# Minibinder design against an aldehyde ferredoxin oxidoreductase domain

The target is a bacterial aldehyde ferredoxin oxidoreductase C-terminal domain-containing protein, possibly represented here by a single domain. The site is largely helical, with hydrophobic side chains bordered by charged residues and loops.

Target sequence: MQHVWNGYHFLGGPTIAWAMECWEEGKLTMEDTGGIELKYGNAEAMVKITEMIAKREGFGEILAEGSKKAAEIIGRGTEEYLIP

Starting binder, 94 residues: PPLENATPAERAERRKDRIAFFRKAKKLLDEKEAQELANIDNSKSLSEAEKRESRNRTLTRFGILIENARMLAGEDVSAELLNRGLSIIRKALQ

The predicted pose of the binder on its target:
Amino acid sequence: MQHVWNGYHFLGGPTIAWAMECWEEGKLTMEDTGGIELKYGNAEAMVKITEMIAKREGFGEILAEGSKKAAEIIGRGTEEYLIP
Amino acid sequence: PPLENATPAERAERRKDRIAFFRKAKKLLDEKEAQELANIDNSKSLSEAEKRESRNRTLTRFGILIENARMLAGEDVSAELLNRGLSIIRKALQ
């Protein structure tokens, strides 16, 4: 089922939640994110990530493609946290 | 993490702030998304396949931005952080 609020596309799952799970599981590094700790509940990180996605900068450029494409780019087992 | 020592009245006010933030953020994001989609649809240089791909990328990016705003609104955060988030969305959509 696609998410109604974002209009979908394909596998659809919250991309930031996916990235945070990858971080919590040790699959993302400071080098990947450009120095952002993507811990659950880190509201400062959410604000910075929003800026980066809106501007298509650094890690935000990767996230702007969605979690499926981001996982394909990053690899390293991050695909395991995608929502089918 | 939740703010310690917040009274029920303070929690209710912070909840109102978070709801107001999300409503404003979503409005700005929806308006910019619609503008970008219209620009794509009106393009004289993109093929129909390129328009379809560009629309999908636009929908994806704005969906994620709305997702981020919604998740931020679900956190017990200060009004200052919410205002910074809204300012960032506004500036990014210039």

All structures and outcomes here are computed, not measured. Each design is compared with the parent, the best design so far. Target residues are labelled as such, and all others belong to the binder.

## 1. N56H/E67V/G85M/I88Y

With N56H/E67V/G85M/I88Y, the binder is predicted to bind much less readily. No reliable pose emerges. Valine removes the Glu67 carboxylate that hydrogen-bonds to the backbone of target Thr15 and Ile16, while positions 85 and 88 gain bulk beside target Val47 and Glu51. Any of these could contribute.

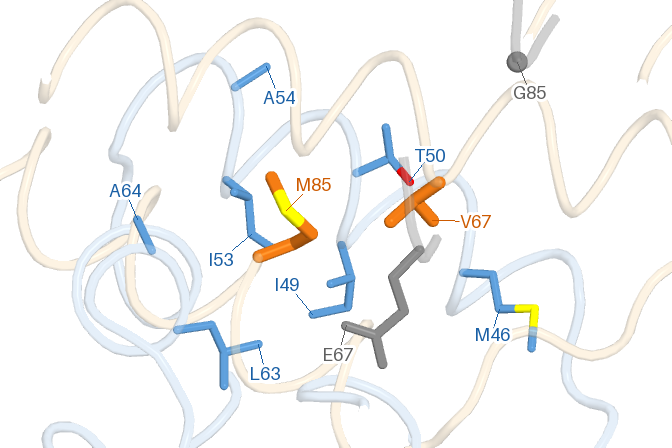
E67V and G85M (old side chains gray, new orange) are overlaid on the parent pose near target Met46, Thr50 and Ile53 (blue). Here and below, any dashes link polar atoms that lie close in one sampled model; the discussion ignores those that don't recur across predictions.

## 2. L65S/E67D/L72M/I89F

With L65S/E67D/L72M/I89F in place, modelled engagement is far worse, and placement is uncertain. In the parent, Leu65 covers target Thr50, Ile53 and Ala54, and Leu72 covers target Ala43, Met46 and Val47. A small polar serine plausibly strips away hydrophobic packing, though no replacement is tested alone.

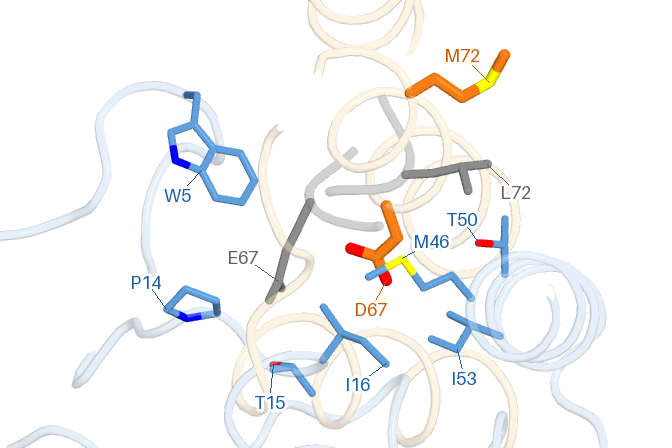
E67D and L72M are overlaid on the parent pose near target Pro14, Ile16 and Met46.

## 3. T60Y

The T60Y variant is predicted to bind far worse. Tyr60 in helix 2 rests against target Glu65 as threonine did, but the salt bridge from Arg57 to that glutamate disappears. The large ring may disturb the charge pair.

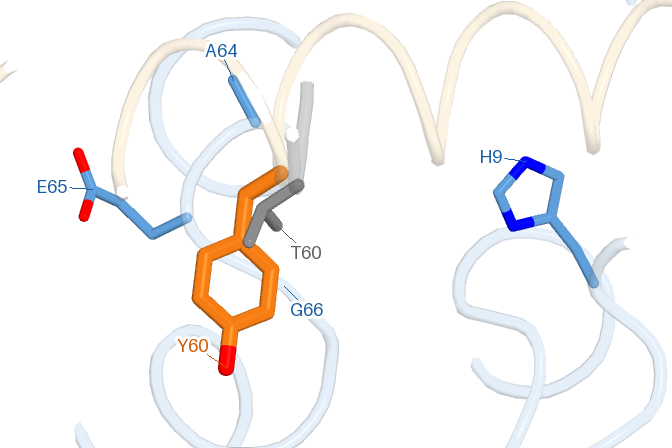
T60Y is shown with target His9, Ala64 and Glu65.

## 4. R61Y

Predicted binding with R61Y worsens sharply, leaving no dependable pose. Arg61 hydrogen-bonds to the backbone of target Ala54 and lies against target Arg56 and Ala64. Tyrosine removes the like-charge pairing with target Arg56, but its long, rigid side chain may fit poorly here.

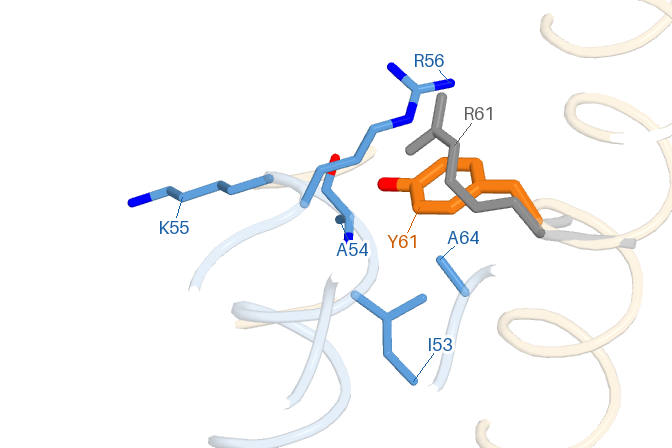
R61Y is overlaid on the parent pose beside target Ala54, Arg56 and Ala64.

## 5. N56E/E67R/L81Y/I88L

Relative to the parent, N56E/E67R/L81Y/I88L makes a much poorer predicted binder, with no settled placement. Arg67 cannot accept backbone hydrogen bonds as glutamate does, and tyrosine enlarges position 81, where leucine meets target Ala43 and Val47. The cause remains unresolved.

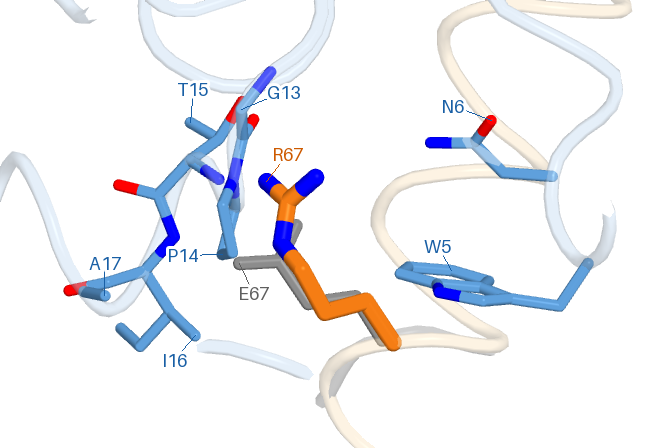
E67R is overlaid on the parent pose near target Pro14, Thr15 and Ile16.

## 6. G74S

Under G74S, predicted affinity goes up. Where glycine in helix 2 made no lasting contact, serine grazes target Val4, Trp5 and Tyr8. Asn68 gains packing with target Thr50 and Met71 with target Pro14, while Glu67 lets go of target Ile16. The benefit may come from this small resettling. This design becomes the parent.

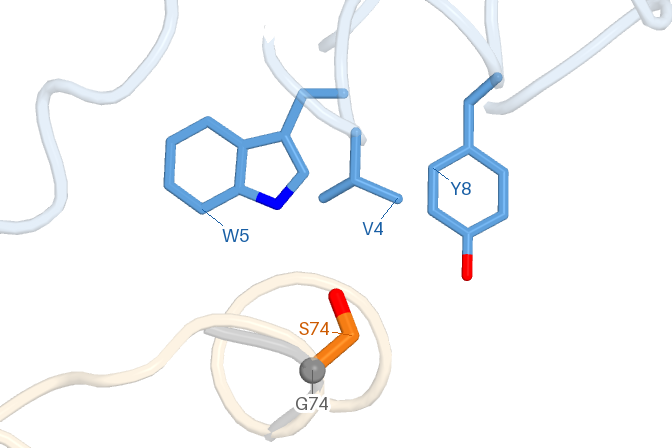
G74S is shown with target Val4, Trp5 and Tyr8, the old binder overlaid on the new pose.

## 7. R61S/L81M/A92M

Carrying R61S/L81M/A92M, the binder is expected to bind far less readily, and its position is unresolved. Serine is probably too short to match Arg61's hydrogen bonds to the backbone of target Ile53 and Ala54. The methionines also alter side chains facing target Ala43, Val47 and Lys55, so the blame may be shared.

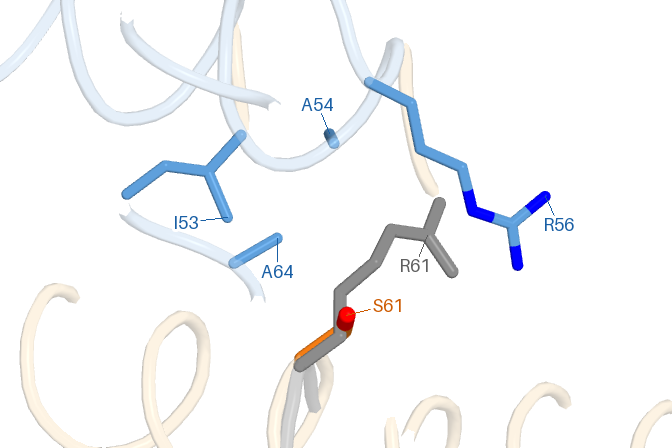
R61S is overlaid on the parent pose beside target Ile53, Ala54 and Arg56.

## 8. V77L

With V77L in place, the target is predicted to be engaged less well. This loop position goes from brushing target Ala43 to packing against it. The closer contact does not explain the decline.

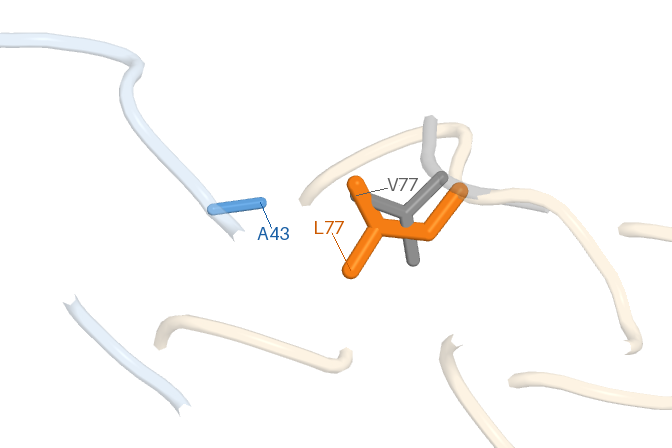
V77L is shown beside target Ala43.

## 9. R84E/G85A/I89L

The R84E/G85A/I89L variant is judged better in predicted binding. Ala85 sits against target Val47, which glycine only skimmed, and Leu89 keeps the contact with target Thr50. Glu84 gives up arginine's salt bridge to target Glu44. Alanine's methyl group and helix preference may outweigh that loss, although its effect is not isolated. All three replacements are carried forward.

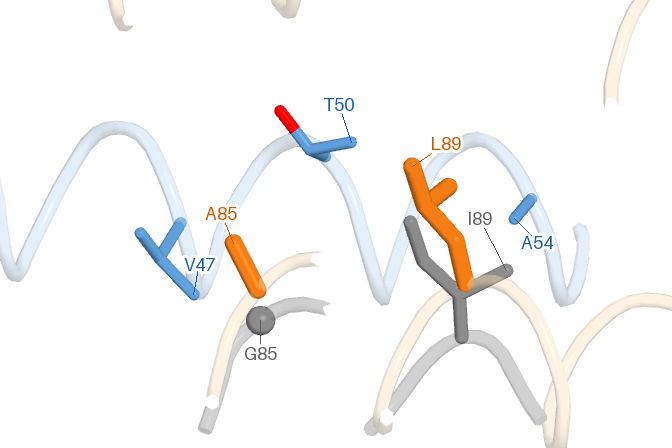
I89L and G85A are shown with target Val47, Thr50 and Ala54.

## 10. R23K/E67D/E75M/I88V

Computed binding with R23K/E67D/E75M/I88V improves. Met75 lies against target Gly41 and Ala43, where the parent's glutamate had no stable contact, so added nonpolar packing is a plausible contributor. Val88 still meets target Glu51, Asp67 draws back from target Pro14, and position 23 stays off the interface. Met71 loses target Ile16. All four replacements enter the parent.

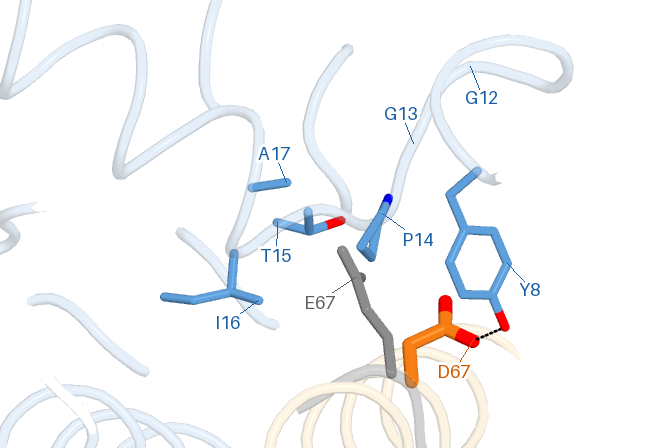
E67D is shown near target Gly13, Pro14 and Thr15.

## 11. R61A/L65F/R70E/M71I

Compared with the parent, R61A/L65F/R70E/M71I gives a far poorer binder in the prediction. Ile71 adds target Ile16, Ala17 and Met20 to its contacts, but Ala61 loses the backbone hydrogen bond, and both Phe65 and Asn68 lose packing with target Thr50. Position 70 remains out of contact. The central losses appear to outweigh the gains.

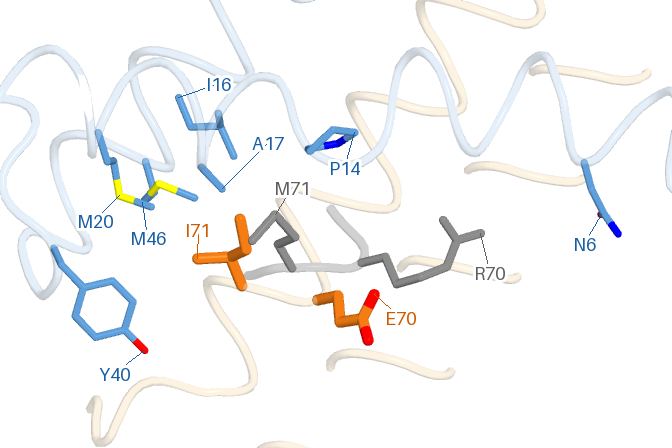
M71I and R70E are shown with target Ile16, Met20 and Met46.

## 12. L89R/A92L/L93A

Under L89R/A92L/L93A, expected affinity drops steeply. Arg89 brings a charge against target Thr50, Leu92 trades target Lys55 for target Ala54, and Ala93 no longer reaches that alanine. The binder shifts, and Ile64, Asn68 and Leu72 lose packing, suggesting that this end of helix 3 helps seat helix 2.

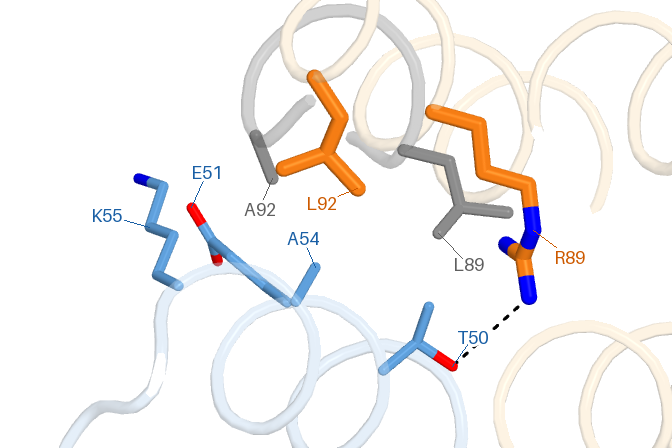
L89R and A92L are shown with target Thr50, Ala54 and Lys55.

## 13. D67E/V77L/L89V/L93R

With D67E/V77L/L89V/L93R, the binder is modelled as binding much less readily. Glu67 reaches target Gly13 and Pro14, while Leu77 only brushes target Ala43. The shorter Val89 loses target Thr50 and the charged Arg93 loses target Ala54, so weaker hydrophobic packing along helix 3 is a likely factor.

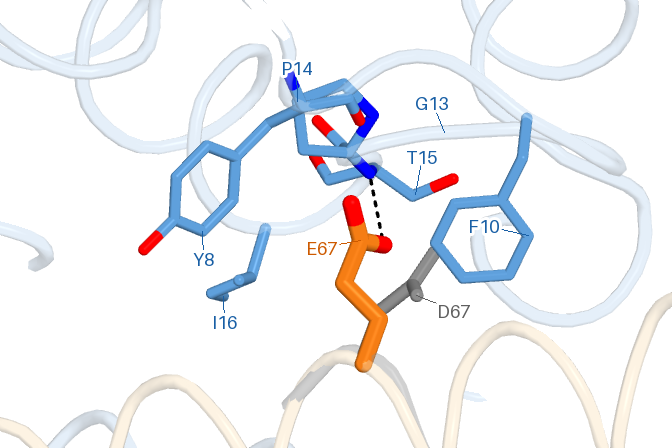
D67E is shown with target Gly13 and Pro14.

## 14. A92L

With A92L in place, predicted engagement is worse. Leucine touches target Glu51 and Ala54 as well as target Lys55, but Asn68 and Leu89 lose packing with target Thr50, and Leu93 with target Ala54. The larger side chain seems to prop its neighbors away.

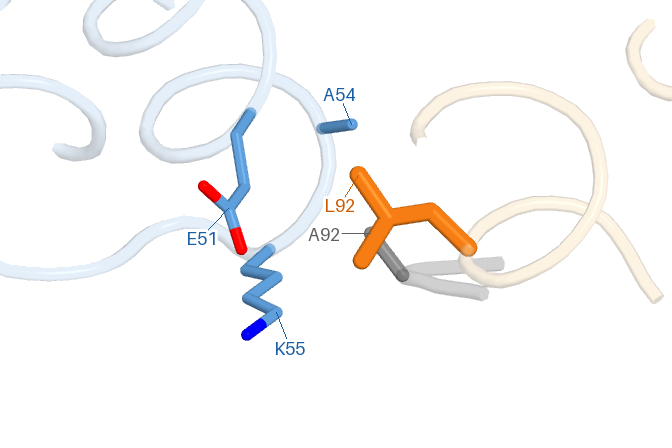
A92L is shown with target Glu51, Ala54 and Lys55.

## 15. I64F/V88A/L93Y

The I64F/V88A/L93Y variant is judged much worse in modelled binding. Phe64 newly reaches target Ile49 and Leu63, Ala88 keeps target Glu51, and Tyr93 merely skims target Ile53. Arg61 loses its backbone hydrogen bond, and Leu65 leaves target Thr50 and Ala54. The rings may be too bulky for close seating.

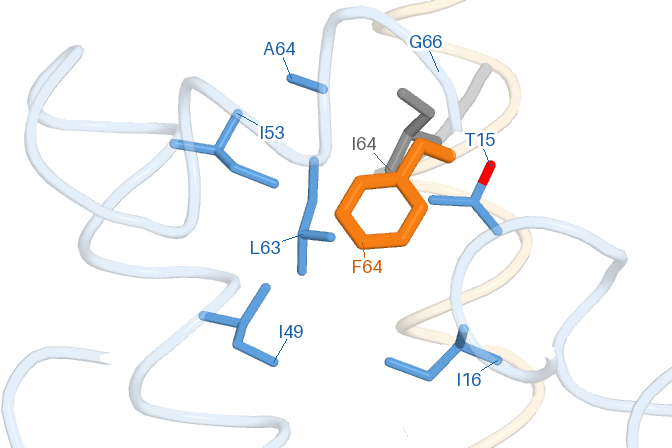
I64F is shown with target Thr15, Ile49, Ile53 and Leu63.

## 16. R61H

Predicted binding with R61H holds about level. Histidine keeps arginine's packing and hydrogen-bonds to the backbone of target Ile53 instead of target Ala54, without the like-charge pairing, although Leu65 loses target Thr50. This compact ring apparently fits where tyrosine's does not. The parent keeps Arg61.

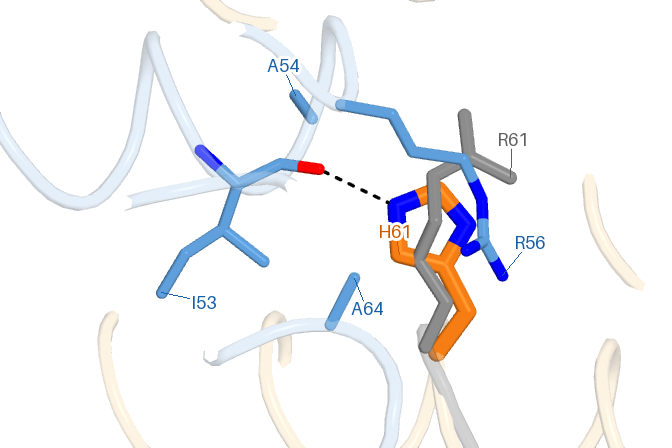
R61H is shown with target Ile53, Ala54 and Arg56.

## 17. P2S/I64V/M75Q/A79P

Relative to the parent, P2S/I64V/M75Q/A79P makes a roughly equivalent predicted binder. Val64 keeps target Thr15 and Ile53 but loses target Ala64, and Gln75 only grazes target Ala43 and Met46. Positions 2 and 79 stay off the interface. The lighter packing seems tolerated in this combination, but the parent is retained.

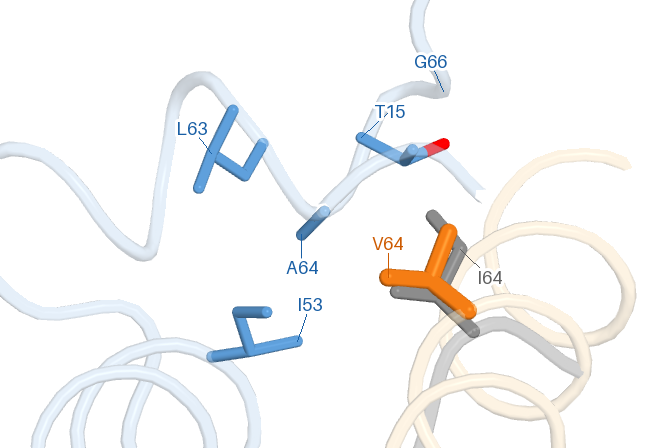
I64V is shown with target Thr15, Ile53 and Ala64.

## The resulting binder

Design 10 is the best overall, carrying R23K/E67D/G74S/E75M/R84E/G85A/I88V/I89L. It is predicted to bind far better than the start, with a confidently modelled interface.

Final sequence: PPLENATPAERAERRKDRIAFFKKAKKLLDEKEAQELANIDNSKSLSEAEKRESRNRTLTRFGILIDNARMLASMDVSAELLNEALSVLRKALQ

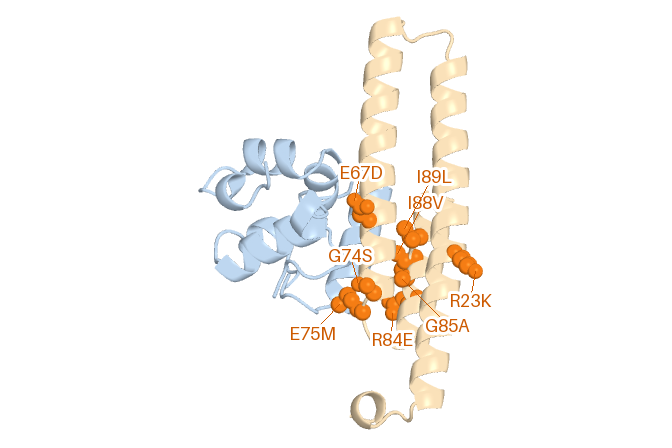
The final complex shows the target in pale blue, the binder in pale orange and side chains changed from the start as orange spheres.

## What this target wants

The predictions favor aliphatic side chains along the target helix running from Ala43 to Lys55. Ile64, Leu65 and Leu72 supply these from helix 2, and Leu81, Ala85, Val88, Leu89 and Leu93 from helix 3. Met71 and Met75 extend the patch, and alanine is preferred to leucine at position 92.

The favored polar contacts are Arg57 pairing with target Glu65, Asn68 hydrogen-bonding to target Thr50, and arginine or histidine at position 61 reaching the target backbone. Serine is preferred to glycine at position 74, and the salt bridge from position 84 appears dispensable.

The predictions disfavor tyrosine at 60 or 61 and leucine at 77. Aromatic rings at 64, 65 or 93 and arginine at 89 or 93 also look unfavorable, though they occur only in combinations. Extra contacts seem of little use when they displace the central packing on target Thr50, Ile53 and Ala54.